Reading a nanobody interface on a polygalactosaminidase

The surface this nanobody covers spans a helix, strands and loops with many aromatic and acidic side chains. It belongs to the target, an endo alpha-1,4 polygalactosaminidase from Selenomonas, possibly a single domain of it. Nothing here is measured in a laboratory: both the structures and the outcomes are computed predictions.

Target sequence: MPRSAEMAAYLAALRASPADLLIIDLYYGAAPLTRREVARLQEKPQGGRRLVLAYLSVGEAADYRPYWQKHWAAKRPDWLAQPNPAWPGSYRVKYWSRPWRRILYGSADAYLDEIIDAGFDGAFLDVMDAWQIFQ

Starting nanobody: QVQLVESGGGLVQAGGSLRLSCAASGFPLFDYMAHWYRQAPGKEREWVAAINANSFGTHYADSVKGRFTISRDNAKNTVYLQMNSLKPEDTAVYYCNVRRRPPLSGDGDYWGQGTQVTVSS

Backbone model:
């Protein structure tokens, strides 16, 4: 499957990294990485295997992620809280909410399932301290 | 060795256009969210626009929506700000900032030195 020149350059830059660990997004633009592409990233340029983890925010939703619905900007669900001004397009979430948990792991084709299906070594869980803003 | 350099500023008449560039060297931009900020004399620095690392989603301050467009060319390791329908109140030093989540180092983000934009009435 051919990629755009930009995505091809992105993947080449990642493959060229000497790092023993890559933490990257499941998606580049609208396209998720394929299992073959992730497997290529798991090979270091000098030989040997490295870990490739997919970024997963537990405490924030982002308006560029595939689960985002356009009407949420006008009619926010009760679990979708205030925007994070340090990261435009990201919104804090009531992480205990069932609809949010179903987006992340509790339904068919949840975000975590996509990460697993793409063959990542695991997920990097970010914004684990979200409980602090709801005390 | 790591550096962001803005260019493309200058003097332009109201209603005109400019395109700012922000070139990164010493690291690849692919994984960074990029931002433009501006600071007019005697005012606080204000956020102008942002573009996400991998999804190319864009965000704008209300004062520039519909007039400014942020974009990136990761093959050239460069971020752009196309500024159309310029007004005298757009006069400022424009700064490029990039940040990644999670940060790759303890420093978090990088800033350029700024480029002056002056819009005459």
């Amino acid at each position: 499957m051919p990629r755009s020149a930009e995505m091809a350059a992105y993947l080449a830059a990642l493959r060229a990294s000497p790092a023993d660990l890559l933490i990257i997004d499941l998606y580049y633009g609208a396209a998720p990485l394929t299992r073959r592409e992730v497997a290529r990233l798991q090979e270091k340029p000098q030989g040997g295997r490295r870990l490739v983890l997919a970024y997963l925010s537990v405490g924030e939703a982002a308006d560029y992620r595939p689960y985002w619905q356009k009407h949420w900007a006008a009619k926010r669900p009760d679990w979708l809280a205030q925007p994070n001004p340090a990261w435009p397009g990201s919104y804090r979430v009531k992480y205990w909410s069932r609809p949010w948990r179903r987006i992340l792991y509790g339904s068919a084709d949840a975000y975590l399932d996509e990460i697993i299906d793409a063959g990542f070594d695991g997920a990097f869980l970010d914004v684990m301290d979200a409980w602090q803003i709801f005390q | 060795q790591v550096q962001l350099v803005e260019s493309g500023g200058g003097l332009v008449q109201a209603g005109g256009s400019l395109r700012l560039s922000c070139a990164a060297s010493g690291f690849p931009l692919f994984d960074y969210m990029a931002h433009w900020y501006r600071q007019a004399p005697g005012k606080e620095r204000e956020w102008v626009a942002a573009i996400n690392a991998n999804s190319f989603g864009t965000h704008y301050a209300d004062s520039v929506k519909g007039r400014f467009t942020i974009s990136r060319d990761n093959a050239k390791n460069t971020v752009y700000l196309q500024m159309n329908s310029l007004k005298p109140e757009d006069t400022a030093v424009y700064y490029c900032n990039v940040r990644r989540r999670p940060p790759l180092s303890g420093d978090g983000d990088y800033w350029g030195q700024g480029t002056q934009v002056t819009v005459s009435s």

Numbering runs sequentially along each chain, without an antibody scheme. Replacements are always in the binder, and each candidate is compared with the reference, the best design so far.

What does D31G+N52D do to the starting design? The binder's Asp31, in CDR1, hydrogen bonds to target Tyr10, and its Asn52, in CDR2, rests against target Tyr64.

Result: Predicted binding is reduced. Gly31 has no stable contact, and Asp52 only grazes target Tyr64 and Pro88. Losing the hydrogen bond may matter, as may placing a negative charge near target Asp63, but the two replacements cannot be separated.

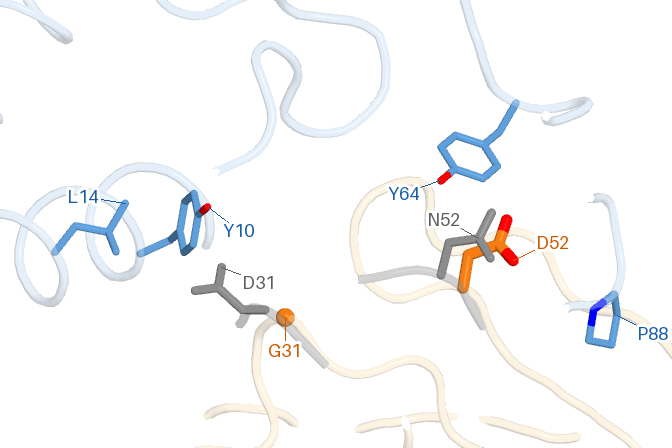
D31G+N52D near target Tyr10, Leu14, Tyr64 and Pro88, with old side chains gray, new ones orange and target residues blue. The close-ups each come from a single predicted structure, whose polar contacts are dashed; some don't hold up in repeat predictions, and the text doesn't count them.

How does F56N+R100I fare? In CDR2, the binder's Phe56 lies against target Glu6 and Tyr28, while Arg100 in CDR3 hydrogen bonds to the backbone of target Ile23.

Result: Predicted binding is greatly reduced. The complex cannot be modelled with confidence, so no new contacts can be read. Removing an aromatic ring or removing an arginine could be responsible, or both.

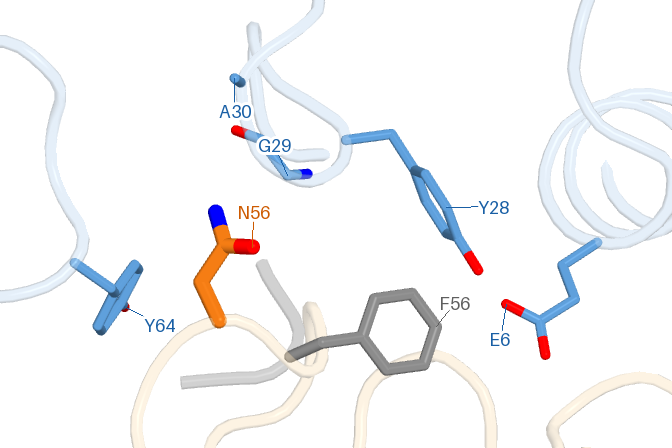
F56N with target Glu6, Tyr28, Gly29 and Tyr64.

What happens with M33Q? The binder's Met33, in CDR1, sits against Trp87 and Pro88 in a target loop.

Result: Predicted binding is essentially unchanged, and Met33 stays. Gln33 still meets target Trp87 and hydrogen bonds to the backbone of Pro88. The new bond may simply offset the cost of taking a polar group out of water.

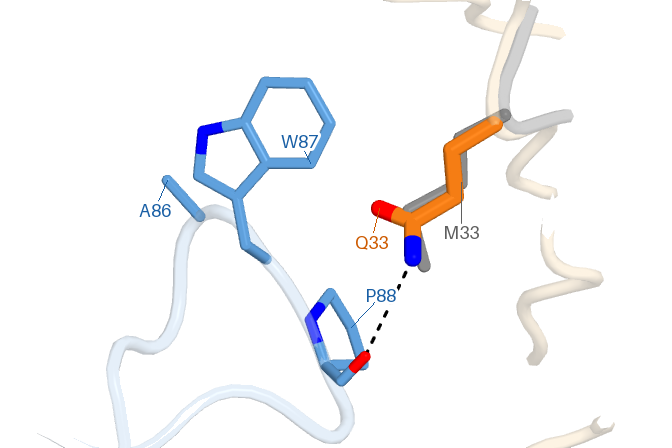
M33Q beside target Ala86, Trp87 and Pro88.

What about P28L+A53P? The binder's Pro28, in CDR1, has no stable contact, and its Ala53, in CDR2, only brushes target Tyr28.

Result: Predicted binding is improved, and this candidate becomes the reference. Leu28 just reaches target Ala13, Pro53 rests on target Tyr64, and the binder's Asn52 gains a hydrogen bond to target Asp63. Proline suits an aromatic face and may stiffen CDR2 usefully, though neither replacement is tested alone.

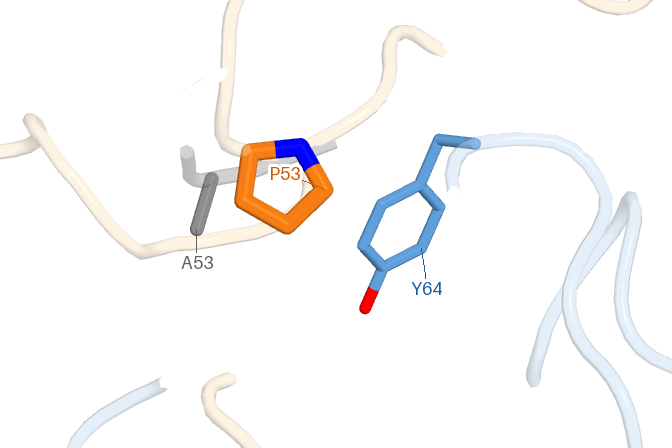
A53P beside target Tyr64.

What follows from P103I? The binder's Pro103, in CDR3, makes no lasting contact with the target.

Result: Predicted binding is improved, so Ile103 joins Leu28 and Pro53 in the reference. It presses against target Trp87, and its branched hydrocarbon side chain probably helps by covering more of that large ring. In CDR1, Leu28 now meets target Tyr10 and Phe30 meets target Met7.

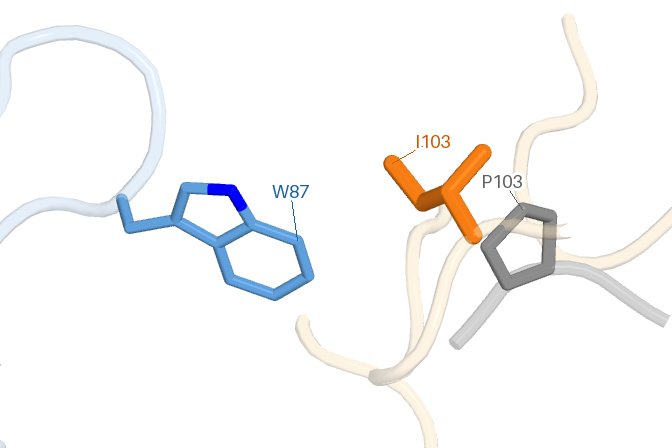
P103I beside target Trp87.

How does D31T compare? The binder's Asp31 both touches and hydrogen bonds to Tyr10 on the target helix.

Result: The replacement reduces predicted binding. Thr31 touches the tyrosine without the hydrogen bond, and neighboring Phe30 loses target Glu6 and Met7. A carboxylate is a strong acceptor for a tyrosine hydroxyl, and its absence would also fit the earlier candidate with glycine here.

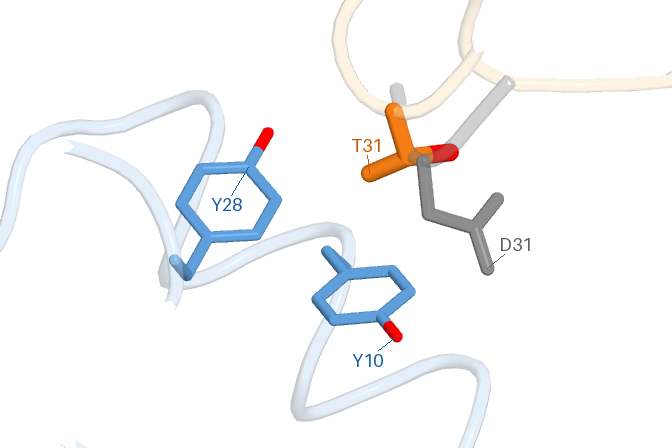
D31T with target Tyr10 and Tyr28.

What is the effect of N52T? In the reference, the binder's Asn52 hydrogen bonds to target Asp63 and lies against Tyr64.

Result: Predicted binding is reduced. Thr52 keeps target Tyr64 but loses Asp63, which bonds to the binder's His59 instead. CDR1 also loses contacts with target Met7 and Tyr10. The shorter, branched threonine probably cannot reproduce the placement of the asparagine amide.

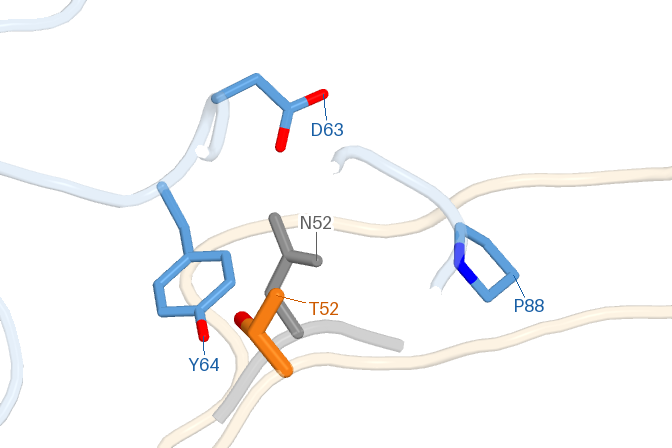
N52T with target Asp63, Tyr64 and Pro88.

And N52T+R99K? Alongside Asn52, with its hold on target Asp63 and Tyr64, this replaces the binder's Arg99 in CDR3, which lies on target Trp87 and hydrogen bonds to the backbone of Ala86.

Result: Predicted binding is greatly reduced, and the nanobody shifts on the target. Thr52 and Lys99 still touch their aromatic partners, but neither keeps its hydrogen bond. The drop exceeds that of N52T alone, suggesting that lysine's positive charge is not enough to stand in for arginine.

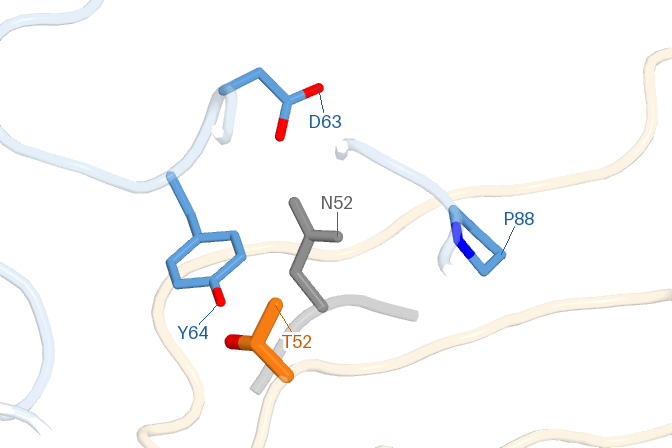
N52T, from the N52T+R99K candidate, with target Asp63, Tyr64 and Pro88.

What does G57S bring? The binder's Gly57, in CDR2, has no regular partner on the target.

Result: It reduces predicted binding. Ser57 only skims target Asp63 and Tyr64. The binder's Asn54 gains hydrogen bonds to target Asp25 and the Tyr27 backbone, while CDR1 loses contacts with target Met7 and Tyr10. Glycine may allow a backbone shape, or a close approach, that serine hinders.

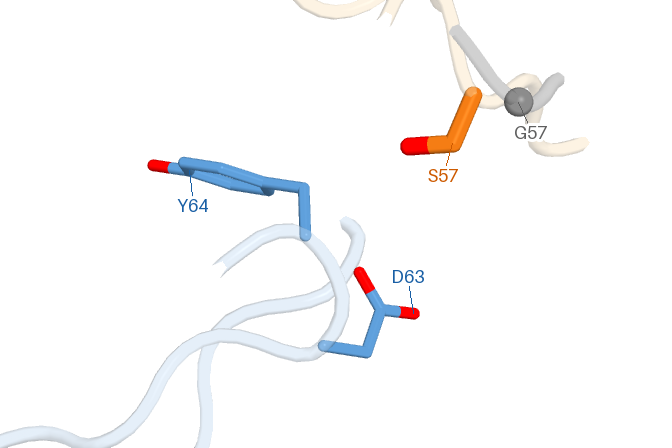
G57S near target Asp63 and Tyr64.

What comes of L28T? The binder's Leu28 rests against target Tyr10.

Result: Predicted binding is about unchanged, and the reference keeps Leu28. Thr28 has no stable contact, while the binder's framework Asn74 gains a hydrogen bond to target Glu6. The leucine contact seems dispensable, hinting that Pro53 matters more in the earlier pair.

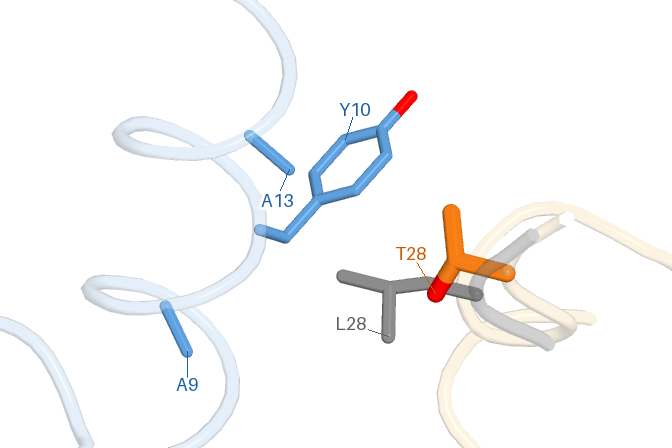
L28T near target Ala9, Tyr10 and Ala13.

How do N52T+G57S behave together? The binder's Asn52 engages target Asp63 and Tyr64, whereas Gly57 has no steady contact.

Result: Predicted binding is reduced, as with each alone. Thr52 stays on target Tyr64 and Ser57 takes over hydrogen bonding to Asp63, but CDR1 again loses contacts with the target helix. Bonding to Asp63 from another position apparently does not restore the fit.

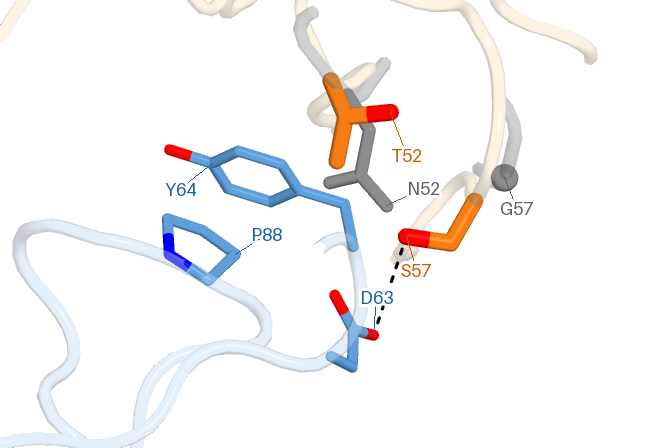
N52T+G57S with target Asp63, Tyr64 and Pro88.

What happens with N54G? The binder's Asn54, in CDR2, leans on target Tyr28.

Result: Predicted binding is effectively unchanged, so Asn54 remains. Gly54 has no lasting contact, and the rest of the interface holds. The asparagine's contact probably contributes little.

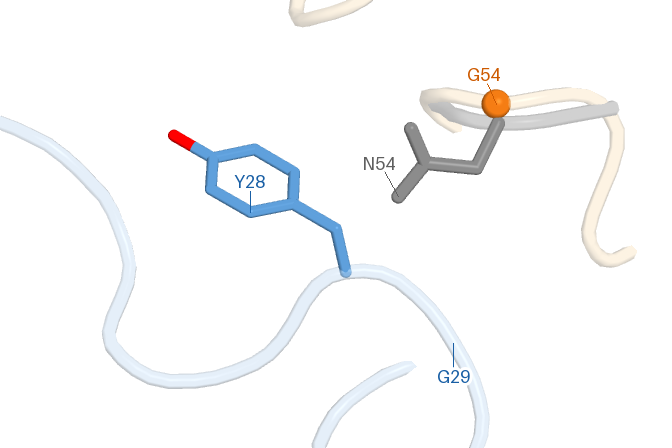
N54G near target Tyr28 and Gly29.

How does G57S+R99K fare? The binder's Gly57 has no stable partner, and its Arg99 engages target Trp87 and the Ala86 backbone.

Result: Predicted binding is greatly reduced, more than with G57S alone. Ser57 grazes target Asp63 and Tyr64, and Lys99 keeps both of arginine's contacts, so the contacts do not explain the extra loss. Arginine's flat guanidinium group may suit the tryptophan ring better than lysine's amine does.

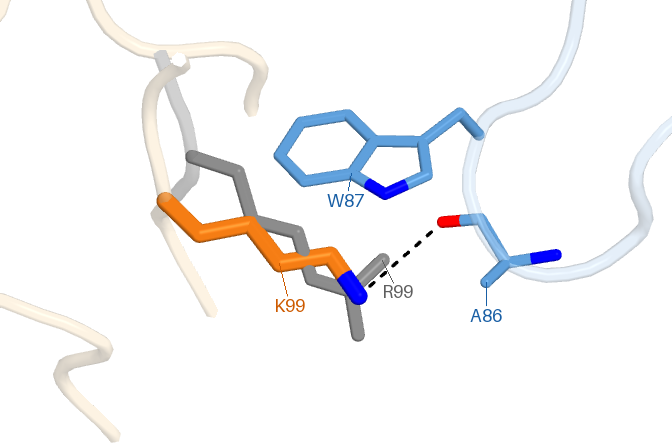
R99K, from the G57S+R99K candidate, with target Ala86 and Trp87.

What about L28T+R99K? The binder's Leu28 touches target Tyr10, and its Arg99 holds target Ala86 and Trp87.

Result: This pair reduces predicted binding. Thr28 only brushes target Tyr10 and Ala13, Lys99 keeps Trp87 but loses Ala86, and the binder's Arg101 loses a hydrogen bond to target Tyr55. Since L28T alone is neutral, lysine is the likely cause. It worsens every design it is added to.

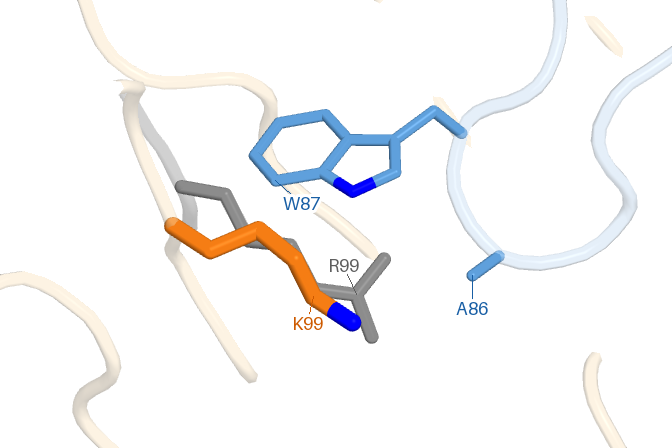
R99K, from the L28T+R99K candidate, with target Ala86 and Trp87.

What does N52R do? It replaces the binder's small amide, which bonds to target Asp63 and touches Tyr64, with a long, positively charged side chain.

Result: Predicted binding is greatly reduced. Arg52 forms a salt bridge with target Asp63 and still touches Tyr64, but CDR1 loses contacts with target Glu6, Met7 and Tyr10. The bulk probably disturbs the seating of the nanobody, outweighing the paired charges. As with threonine, the geometry of asparagine seems hard to match.

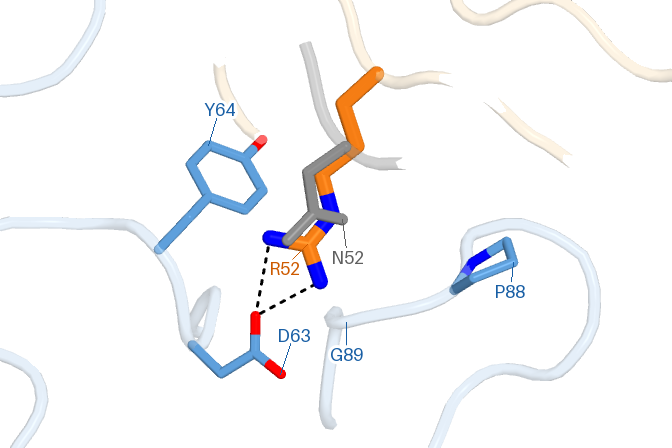
N52R with target Asp63, Tyr64, Pro88 and Gly89.

The best design overall carries P28L+A53P+P103I. Its interface is modelled with confidence, and its predicted binding is greatly improved over the start.

Final nanobody: QVQLVESGGGLVQAGGSLRLSCAASGFLLFDYMAHWYRQAPGKEREWVAAINPNSFGTHYADSVKGRFTISRDNAKNTVYLQMNSLKPEDTAVYYCNVRRRPILSGDGDYWGQGTQVTVSS

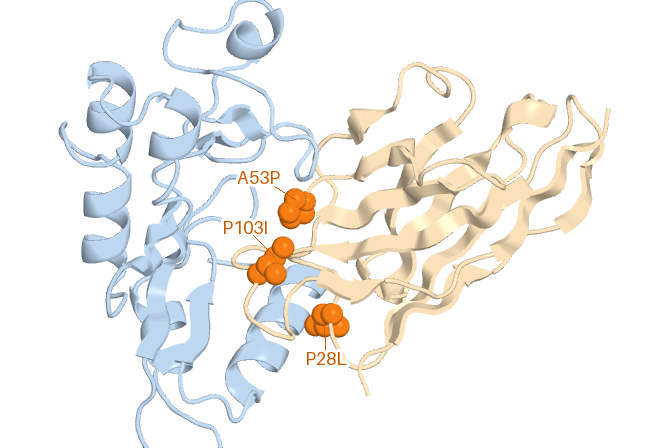
The final complex, with the target pale blue, the binder pale orange and side chains that differ from the start as orange spheres.

Against this target, the predictions favor covering Trp87 with a hydrophobic binder residue such as Ile103, and keeping arginine at binder position 99. At target Asp63 and Tyr64, they favor a compact CDR2 with the Asn52 amide, Gly57 and probably Pro53. On the target helix, they favor an acceptor for Tyr10, supplied by Asp31, beside the aromatic Phe30.

The modelled interface also rests on binder Arg101, which forms salt bridges with target Glu60 and Asp126, and Pro102, which sits against target Ile23, Tyr55 and Phe124. Neither is varied, and neither is Phe30, so their importance is inferred from structure. Binder positions 28, 33 and 54 tolerate threonine, glutamine and glycine, respectively.

The predictions disfavor threonine or arginine at binder position 52, serine at 57, lysine at 99, loss of the carboxylate at 31, and replacing Phe56 and Arg100 together. They favor preserving the fit of the whole interface over adding a local hydrogen bond or salt bridge.